# Mutating a minibinder against a Rhodomicrobium helix-turn-helix protein

The target is a helix-turn-helix domain-containing protein from Rhodomicrobium.

Target sequence: MSKNRMPGVDSRTDRETFGHNFREARIKAGLSQRDVHRETGVAQSHISEIETGVSNISIDTMVKLASVVNRPLWKLFKPTPSKS

Starting binder: DEIEKKINKAARAIEKLAKKYKKADKKDKEKIQKLIIEKFRFLKKLAQLLEDDDDKKDLFAFILKLLKNYKEYVFDDDEAKKIEEEIKKALKAV

Here is the predicted structure of the unmutated complex.
Amino acid sequence: MSKNRMPGVDSRTDRETFGHNFREARIKAGLSQRDVHRETGVAQSHISEIETGVSNISIDTMVKLASVVNRPLWKLFKPTPSKS
Amino acid sequence: DEIEKKINKAARAIEKLAKKYKKADKKDKEKIQKLIIEKFRFLKKLAQLLEDDDDKKDLFAFILKLLKNYKEYVFDDDEAKKIEEEIKKALKAV
């Protein structure tokens, strides 16, 4: 059994939102994906998949990623502001 | 910062409890479900402590996403439905 995460009801949109917000926060913090791998142990290829929203991730991993970029976990689920 | 740590801890606890739920017998499943519901009630209380309205909205929205994600562990429970309604009402009022 390889599944240790809980897919959400609207998991695709949530995955994409988290991935986008995490990537933006990572870049703003001056961190490469390699830096994040070093800090969290999460494989760099998995970080890339997370940032593009193609991978389900555990809450534990999301907390680790949020901590690395110094952002509250729930803020990483905020929809990206439009150009409005 | 302190509230953020408590939110992270509660979210992780919900995931751990959900994993235990899958392996539990009927009696333990019921107990674990109640524990998950208590974690959601705690998250709601933490969100209400935030002073900034935008932070409140973001956190309430996040809690609703978690509730949907873990619905199979809490569905049809009267307290869980009450918590969901209270969060939706609070979010609307912010």
């Amino acid at each position: 059994m390889s599944k240790n995460r809980m897919p959400g009801v609207d998991s695709r949109t949530d995955r994409e939102t988290f991935g986008h917000n995490f990537r933006e926060a990572r870049i703003k913090a001056g961190l490469s994906q390699r830096d994040v791998h070093r800090e969290t142990g999460v494989a760099q290829s998995h970080i890339s998949e997370i940032e593009t929203g193609v991978s389900n991730i555990s809450i534990d991993t999301m907390v680790k990623l949020a901590s690395v970029v110094n952002r509250p976990l729930w803020k990483l689920f905020k929809p990206t502001p439009s150009k409005s | 910062d302190e509230i953020e740590k408590k939110i992270n801890k509660a979210a992780r606890a919900i995931e751990k409890l959900a994993k235990k739920y899958k392996k539990a017998d009927k009696k333990d499943k019921e107990k674990i479900q109640k524990l998950i519901i208590e974690k959601f009630r705690f998250l709601k209380k933490l969100a209400q402590l935030l002073e900034d309205d935008d932070d409140k909205k973001d956190l309430f929205a996040f809690i609703l996403k978690l509730l949907k994600n873990y619905k199979e562990y809490v569905f049809d429970d009267d307290e869980a439905k009450k918590i969901e309604e209270e969060i939706k009402k609070a979010l609307k009022a912010v």

Every structure and binding outcome here is a prediction, with no measurement behind it.

## 1. Can longer acids reach the target's lysines?

The first step combines p.Ala11Gln, p.Asp54Glu, p.Asp58Glu and p.Tyr70Phe. Ala11 and Tyr70 touch target Ile59, and Tyr70 also meets Met6. Asp58 forms salt bridges with target Lys75 and Lys78, while Asp54 grazes Lys75.

The modelled interaction gets much weaker, so the starting binder remains the reference. No reliable complex emerges to show which mutation is responsible.

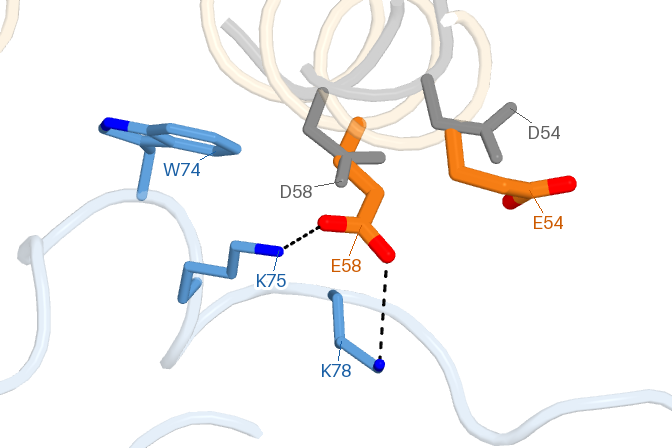
Mutations p.Asp58Glu and p.Asp54Glu near target Trp74, Lys75 and Lys78, with old side chains gray, new ones orange and target residues blue. Only one of the repeated predictions is pictured each time, with dashes for its possible hydrogen bonds; some don't hold up in repeat predictions, and the text doesn't count them.

## 2. What do different aromatic rings do?

This step tries p.Leu59Phe, p.Phe62Trp, p.Lys68Arg and p.Tyr73Phe. Leu59 rests on target Trp74, Phe62 on Leu73, Trp74 and Phe77, and Tyr73 on Met6. Lys68 has no regular partner.

Predicted binding is reduced. Phe59 and Trp62 keep the same partners and Arg68 pairs with target Asp14, but Phe73 shifts to Pro7 and binder Tyr70 also leaves Met6. The new salt bridge apparently cannot offset the other changes.

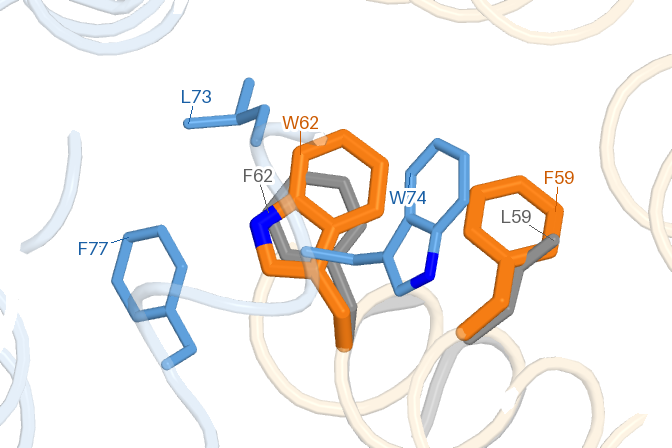
Mutations p.Phe62Trp and p.Leu59Phe beside target Leu73, Trp74 and Phe77.

## 3. How do tryptophan and arginine fare as a pair?

Only p.Phe62Trp and p.Lys68Arg are applied, replacing the ring against target Leu73, Trp74 and Phe77 and the unpartnered lysine.

Predicted binding is essentially unchanged, and the reference stays. Trp62 covers the same patch, while Arg68 only brushes target Pro7. The previous loss therefore probably involves p.Leu59Phe, p.Tyr73Phe or both.

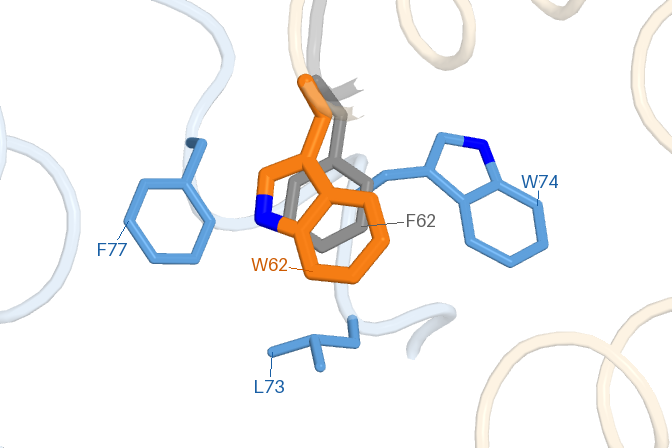
Mutation p.Phe62Trp against target Leu73, Trp74 and Phe77.

## 4. Can an amide stand in for Glu15?

Here p.Glu15Gln joins p.Lys22Arg, p.Leu59Lys and p.Asn69Thr. Glu15 hydrogen-bonds to the backbone of target Ile59 and Asp60, and Asn69 to that of Gly8. Lys22 touches target Met6, and Leu59 touches Trp74.

This variant is predicted to bind far worse. Gln15 keeps the bond to Ile59 but not Asp60, Arg22 leaves Met6, and Thr69 bonds to the target's Asp10 backbone. Lys59 still meets Trp74. A carboxylate may suit those backbone NH groups better than an amide, though no mutation is isolated.

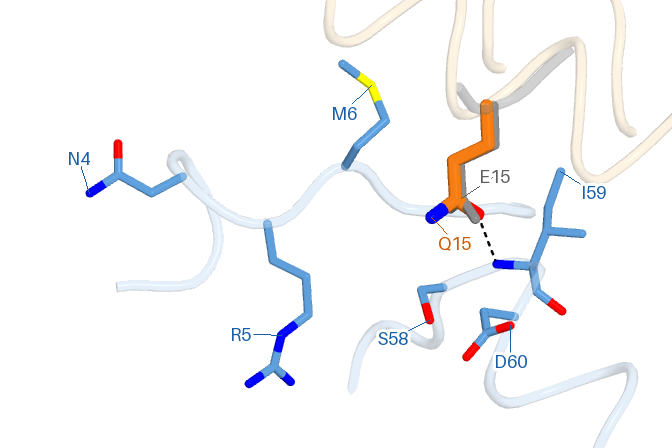
Mutation p.Glu15Gln near target Ser58, Ile59 and Asp60.

## 5. Is there room for a large ring at position 8?

The mutations are p.Asn8Trp and p.Arg12Lys. Both original residues touch target Val63, and Arg12 forms a salt bridge with Asp60.

The modelled interaction becomes much weaker. Trp8 adds target Pro72, Leu73 and Trp74, and Lys12 keeps the bridge. However, binder Glu15 loses its bond to Asp60 and Tyr70 leaves Ile59, so the bulky ring may be displacing more useful contacts.

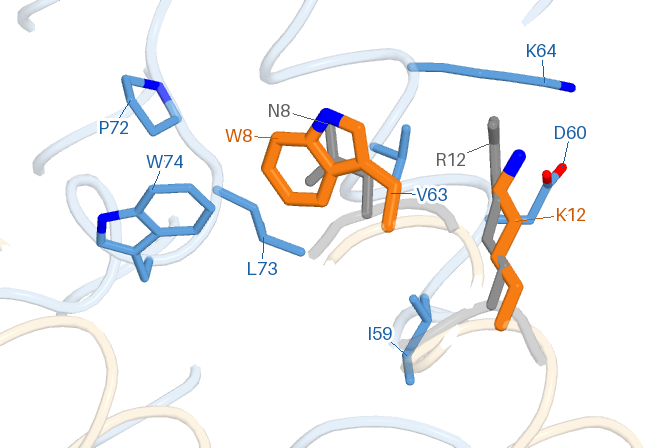
Mutations p.Asn8Trp and p.Arg12Lys near target Asp60, Val63, Pro72 and Trp74.

## 6. What if the first helix is more hydrophobic?

This step brings p.Glu4Ile, p.Ile7Leu, p.Asn8Leu and p.Glu15Gln. Glu4 touches target Pro72 and Trp74, Ile7 touches Trp74, Asn8 meets Val63, and Glu15 bonds to the Ile59 and Asp60 backbone.

Predicted binding is sharply reduced, and the binder finds no dependable placement. Losing the Glu15 carboxylate again is one possible cause.

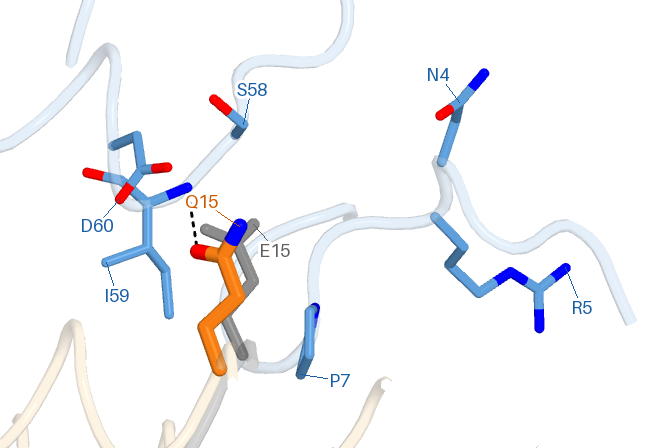
Mutation p.Glu15Gln with target Ser58, Ile59 and Asp60.

## 7. Can nonpolar side chains replace salt bridges?

The set is p.Arg12Leu, p.Lys65Met, p.Lys68Arg and p.Phe75Val. Arg12 pairs with target Asp60 and touches Val63, while Lys65 pairs with Asp14 and touches Phe77. Lys68 and Phe75 make no lasting target contact.

The design is predicted to bind better and becomes the reference, with all four mutations carried forward. Leu12 lies against target Ile59, Asp60 and Val63, and Met65 against Val9, Asp14 and Phe77. Arg68 takes over the Asp14 bridge, Val75 stays clear, and binder Ala18, Lys19 and Lys22 gain target Pro7. Covering more nonpolar surface while keeping Asp14 paired plausibly helps, but the credit is shared.

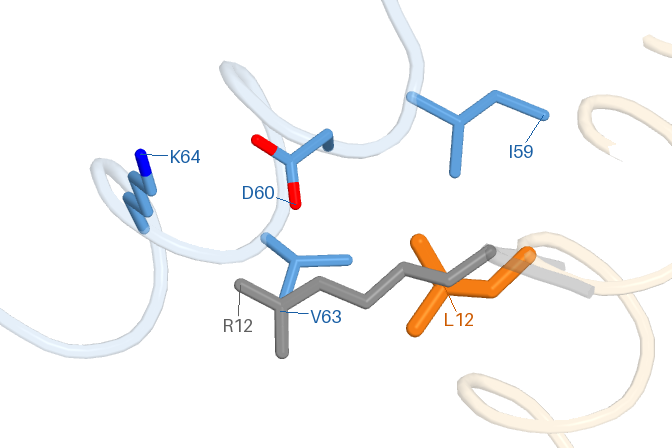
Mutation p.Arg12Leu beside target Ile59, Asp60, Val63 and Lys64.

## 8. Does proline fit in the first helix?

Next come p.Leu12Pro and p.Lys19Ile. Leu12 covers target Ile59, Asp60 and Val63, and Lys19 touches Pro7.

Predicted binding stays about the same, as does the reference. Pro12 keeps leucine's partners and Ile19 adds target Met6, while binder Glu15 loses its Asp60 bond. Proline usually strains a helix, so gains and losses may be cancelling.

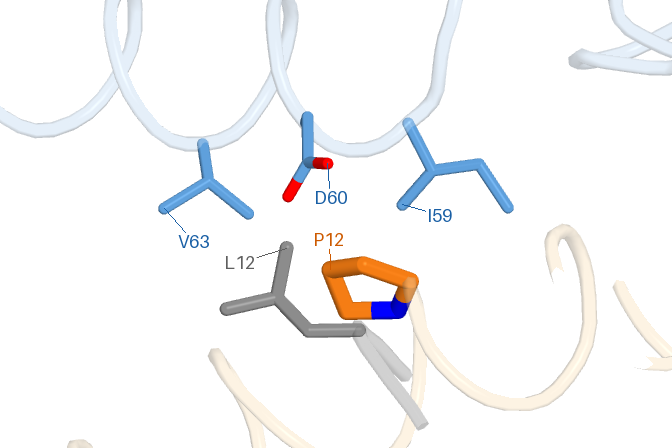
Mutation p.Leu12Pro against target Ile59, Asp60 and Val63.

## 9. What happens with smaller side chains?

This step applies p.Glu4Asp, p.Ile7Ala, p.Glu15Gly and p.Tyr70Phe. Glu4 touches target Pro72, Ile7 touches Trp74, and Glu15 bonds to the Ile59 and Asp60 backbone. Tyr70 meets target Pro7, Gly8 and Ile59, hydrogen-bonding to Gly8.

The modelled interaction gets weaker. Asp4 and Phe70 keep their neighbours, but Ala7 hardly reaches Trp74, and neither Gly15 nor Phe70 retains the old hydrogen bonds. Trimming positions 7 and 15 likely gives up useful contact.

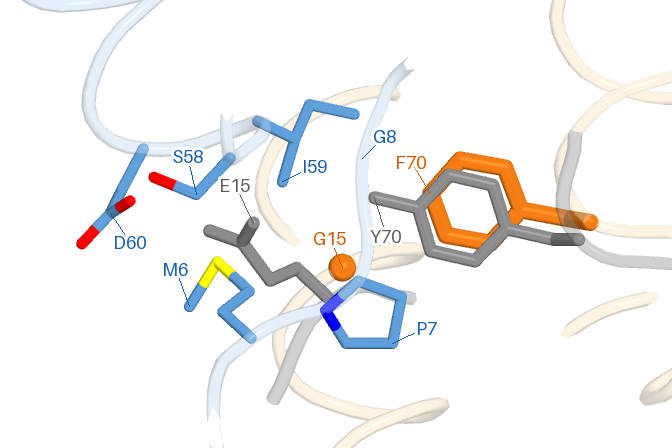
Mutations p.Tyr70Phe and p.Glu15Gly near target Pro7, Gly8, Ile59 and Asp60.

## 10. Can position 62 carry a charge?

Here p.Phe62Asp accompanies p.Ala11Gln, p.Lys22Leu and p.Leu59Tyr. Phe62 sits against target Leu73, Trp74 and Phe77, Leu59 against Trp74, and Ala11 against Ile59. Lys22 touches target Pro7 and bonds to the Arg5 backbone.

The result is predicted to bind much worse. The binder docks differently: Asp62 bonds to target Gln33 and Ser48 near the like-charged Glu51, Tyr59 meets Gln44, and Gln11 and Leu22 contact little. Aspartate probably suits the original hydrophobic patch poorly.

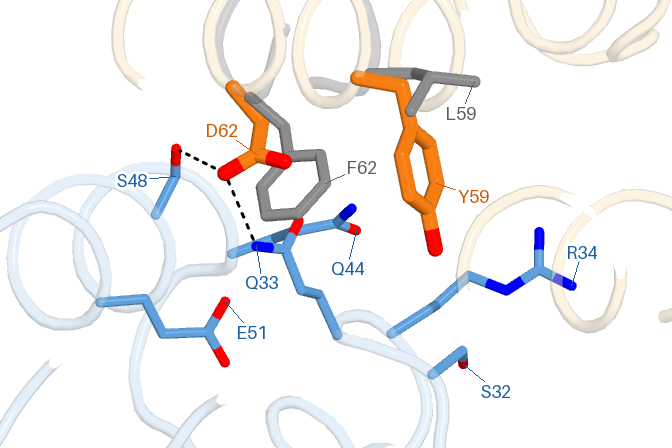
Mutations p.Phe62Asp and p.Leu59Tyr near target Gln33, Gln44, Ser48 and Glu51, with the old binder overlaid on the new pose.

## 11. Are aspartate and glutamate interchangeable?

The swaps p.Glu15Asp and p.Asp55Glu come with p.Ala11Lys and p.Leu66Met. Glu15 bonds to the target's Ile59 and Asp60 backbone, Ala11 touches Ile59, and Leu66 skims it. Asp55 touches target Trp74 and pairs with Lys75.

Predicted binding drops steeply, with no trustworthy complex to inspect. Asp15 may be too short, or Lys11 too bulky for alanine's space.

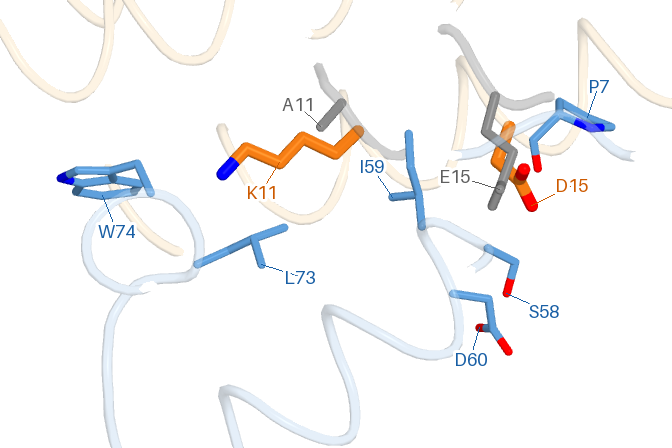
Mutations p.Glu15Asp and p.Ala11Lys near target Ser58, Ile59 and Asp60.

## 12. Does shape matter at positions 65 and 69?

The pair is p.Met65Ile and p.Asn69Gln. Met65 touches target Val9, Asp14 and Phe77. Asn69 touches Val9 and hydrogen-bonds to Asp14 and the backbone of Asp10 and Ser11.

The modelled interaction weakens. Ile65 loses Val9, and Gln69 holds no stable contact. Glutamine's extra carbon may put its amide out of register with the target loop.

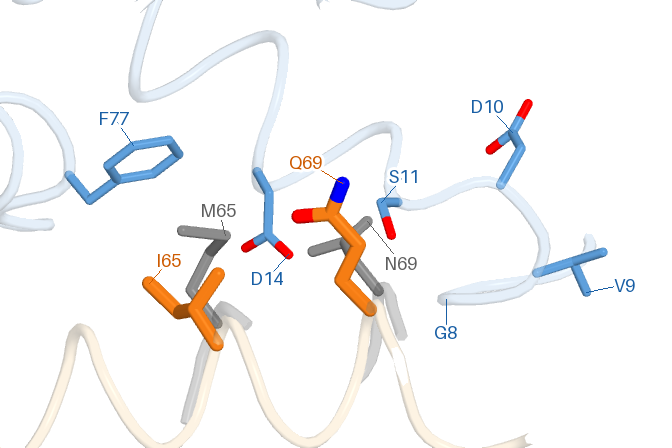
Mutations p.Asn69Gln and p.Met65Ile near target Val9, Asp10, Ser11, Asp14 and Phe77.

## 13. Do rings suit positions 55 and 65?

This step tests p.Asp55Tyr and p.Met65His. Asp55 meets target Trp74 and pairs with Lys75, while Met65 spans Val9, Asp14 and Phe77.

Predicted binding is greatly reduced. Tyr55 loses the salt bridge and only grazes Trp74, and His65 misses Val9. The lost charge pair and a more polar residue beside Phe77 could both contribute.

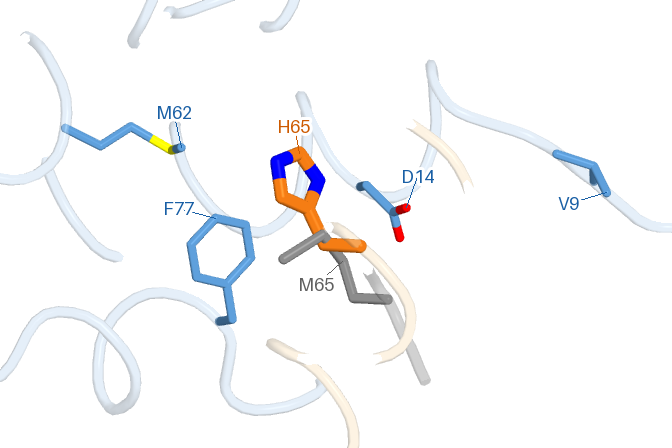
Mutation p.Met65His beside target Val9, Asp14, Met62 and Phe77.

## 14. Is valine enough at position 65?

Now p.Met65Val is paired with p.Glu79Ala. Met65 touches target Val9, Asp14 and Phe77, whereas Glu79 lies outside the interface.

Predicted binding is about unchanged, and the reference stands. Val65 keeps Asp14 and Phe77, and Ala79 remains uninvolved. Reaching Val9 from here seems dispensable, which points to p.Asn69Gln as the likelier problem in step 12.

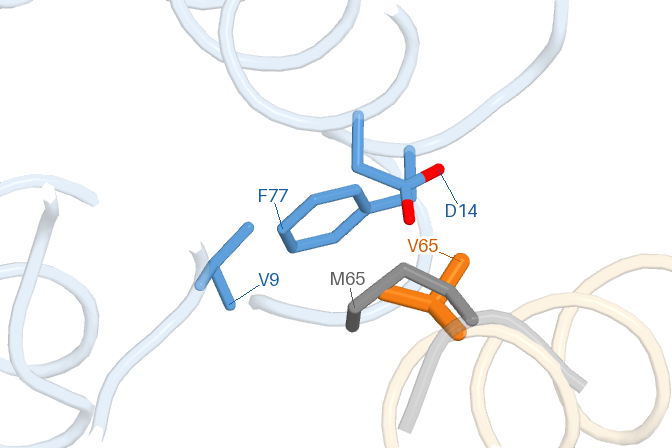
Mutation p.Met65Val beside target Val9, Asp14 and Phe77.

## 15. What does proline do in the third helix?

The step combines p.Glu4Asp, p.Asp58Glu, p.Phe62Pro and p.Met65Ile. Glu4 touches target Pro72, and Asp58 meets Trp74 and Lys78 while pairing with Lys75. Phe62 covers target Leu73, Trp74 and Phe77, and Met65 covers Val9, Asp14 and Phe77.

This design is predicted to bind worse. Pro62 keeps only Trp74, Ile65 trades Val9 for Trp74, and Asp4 and Glu58 make marginal contact. Neither binder acid at 55 or 58 still bridges to Lys75. Proline may both underfill the patch and distort the helix.

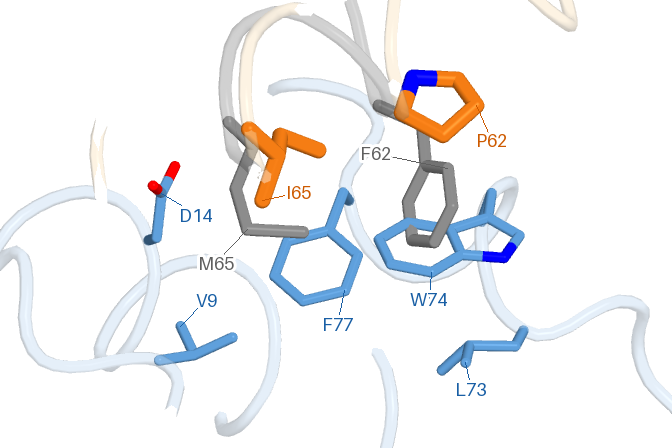
Mutations p.Met65Ile and p.Phe62Pro near target Val9, Asp14, Leu73, Trp74 and Phe77.

## 16. What do an added arginine and a removed hydroxyl change?

The mutations are p.Ala61Arg and p.Tyr70Phe. Ala61 has no consistent partner. Tyr70 touches target Pro7, Gly8 and Ile59 and bonds to the Gly8 backbone.

Predicted binding is improved, and both mutations enter the reference. Arg61 reaches target Pro79, Phe70 keeps its neighbours without the hydrogen bond, and binder Lys19 gains target Met6. Either mutation could be responsible, though p.Tyr70Phe is evidently tolerated here despite the losses in steps 1 and 9.

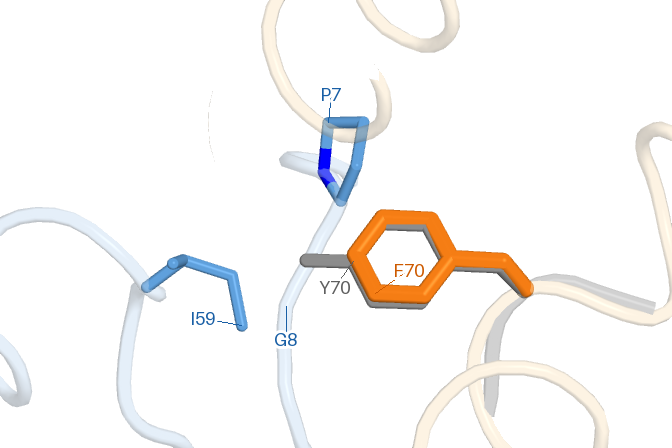
Mutation p.Tyr70Phe against target Pro7, Gly8 and Ile59.

## What does this target want from a binder?

The best design comes from step 16 and is predicted to bind better than the start. It carries p.Arg12Leu, p.Ala61Arg, p.Lys65Met, p.Lys68Arg, p.Tyr70Phe and p.Phe75Val.

Final binder: DEIEKKINKAALAIEKLAKKYKKADKKDKEKIQKLIIEKFRFLKKLAQLLEDDDDKKDLFRFILMLLRNFKEYVVDDDEAKKIEEEIKKALKAV

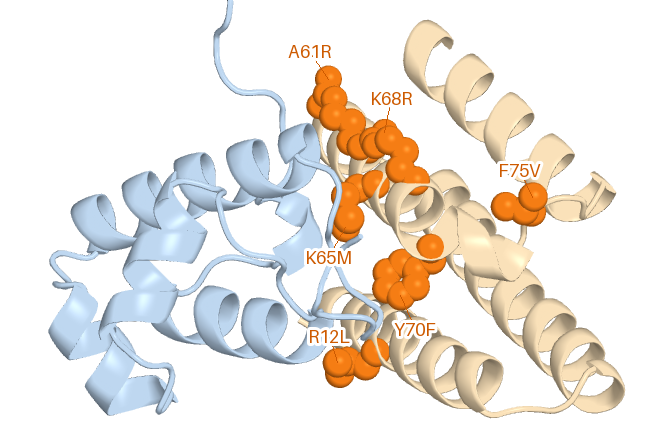
The final complex, with the target pale blue, the binder pale orange and side chains that differ from the start as orange spheres.

The predictions favor nonpolar cover from the binder's first and third helices. Ile7, Leu59 and an aromatic at 62 meet target Trp74, with that ring extending to Leu73 and Phe77. Methionine or valine serves at 65. Leu12 covers target Ile59 and Val63, while Phe70 lies against Pro7, Gly8 and Ile59.

The favored polar contacts seem to need the right reach: Glu15 to the target's Ile59 and Asp60 backbone, Asn69 to its Asp10 and Ser11 backbone, Asp55 and Asp58 to Lys75, and Arg68 to Asp14. Arg61 extends the interface to target Pro79.

The predictions argue against replacing Glu15 or Asn69, enlarging Asn8 or Ala11, altering Asp55 or Asp58, and putting aspartate or proline at 62. Each of those changes came alongside others, so these warnings remain inferences.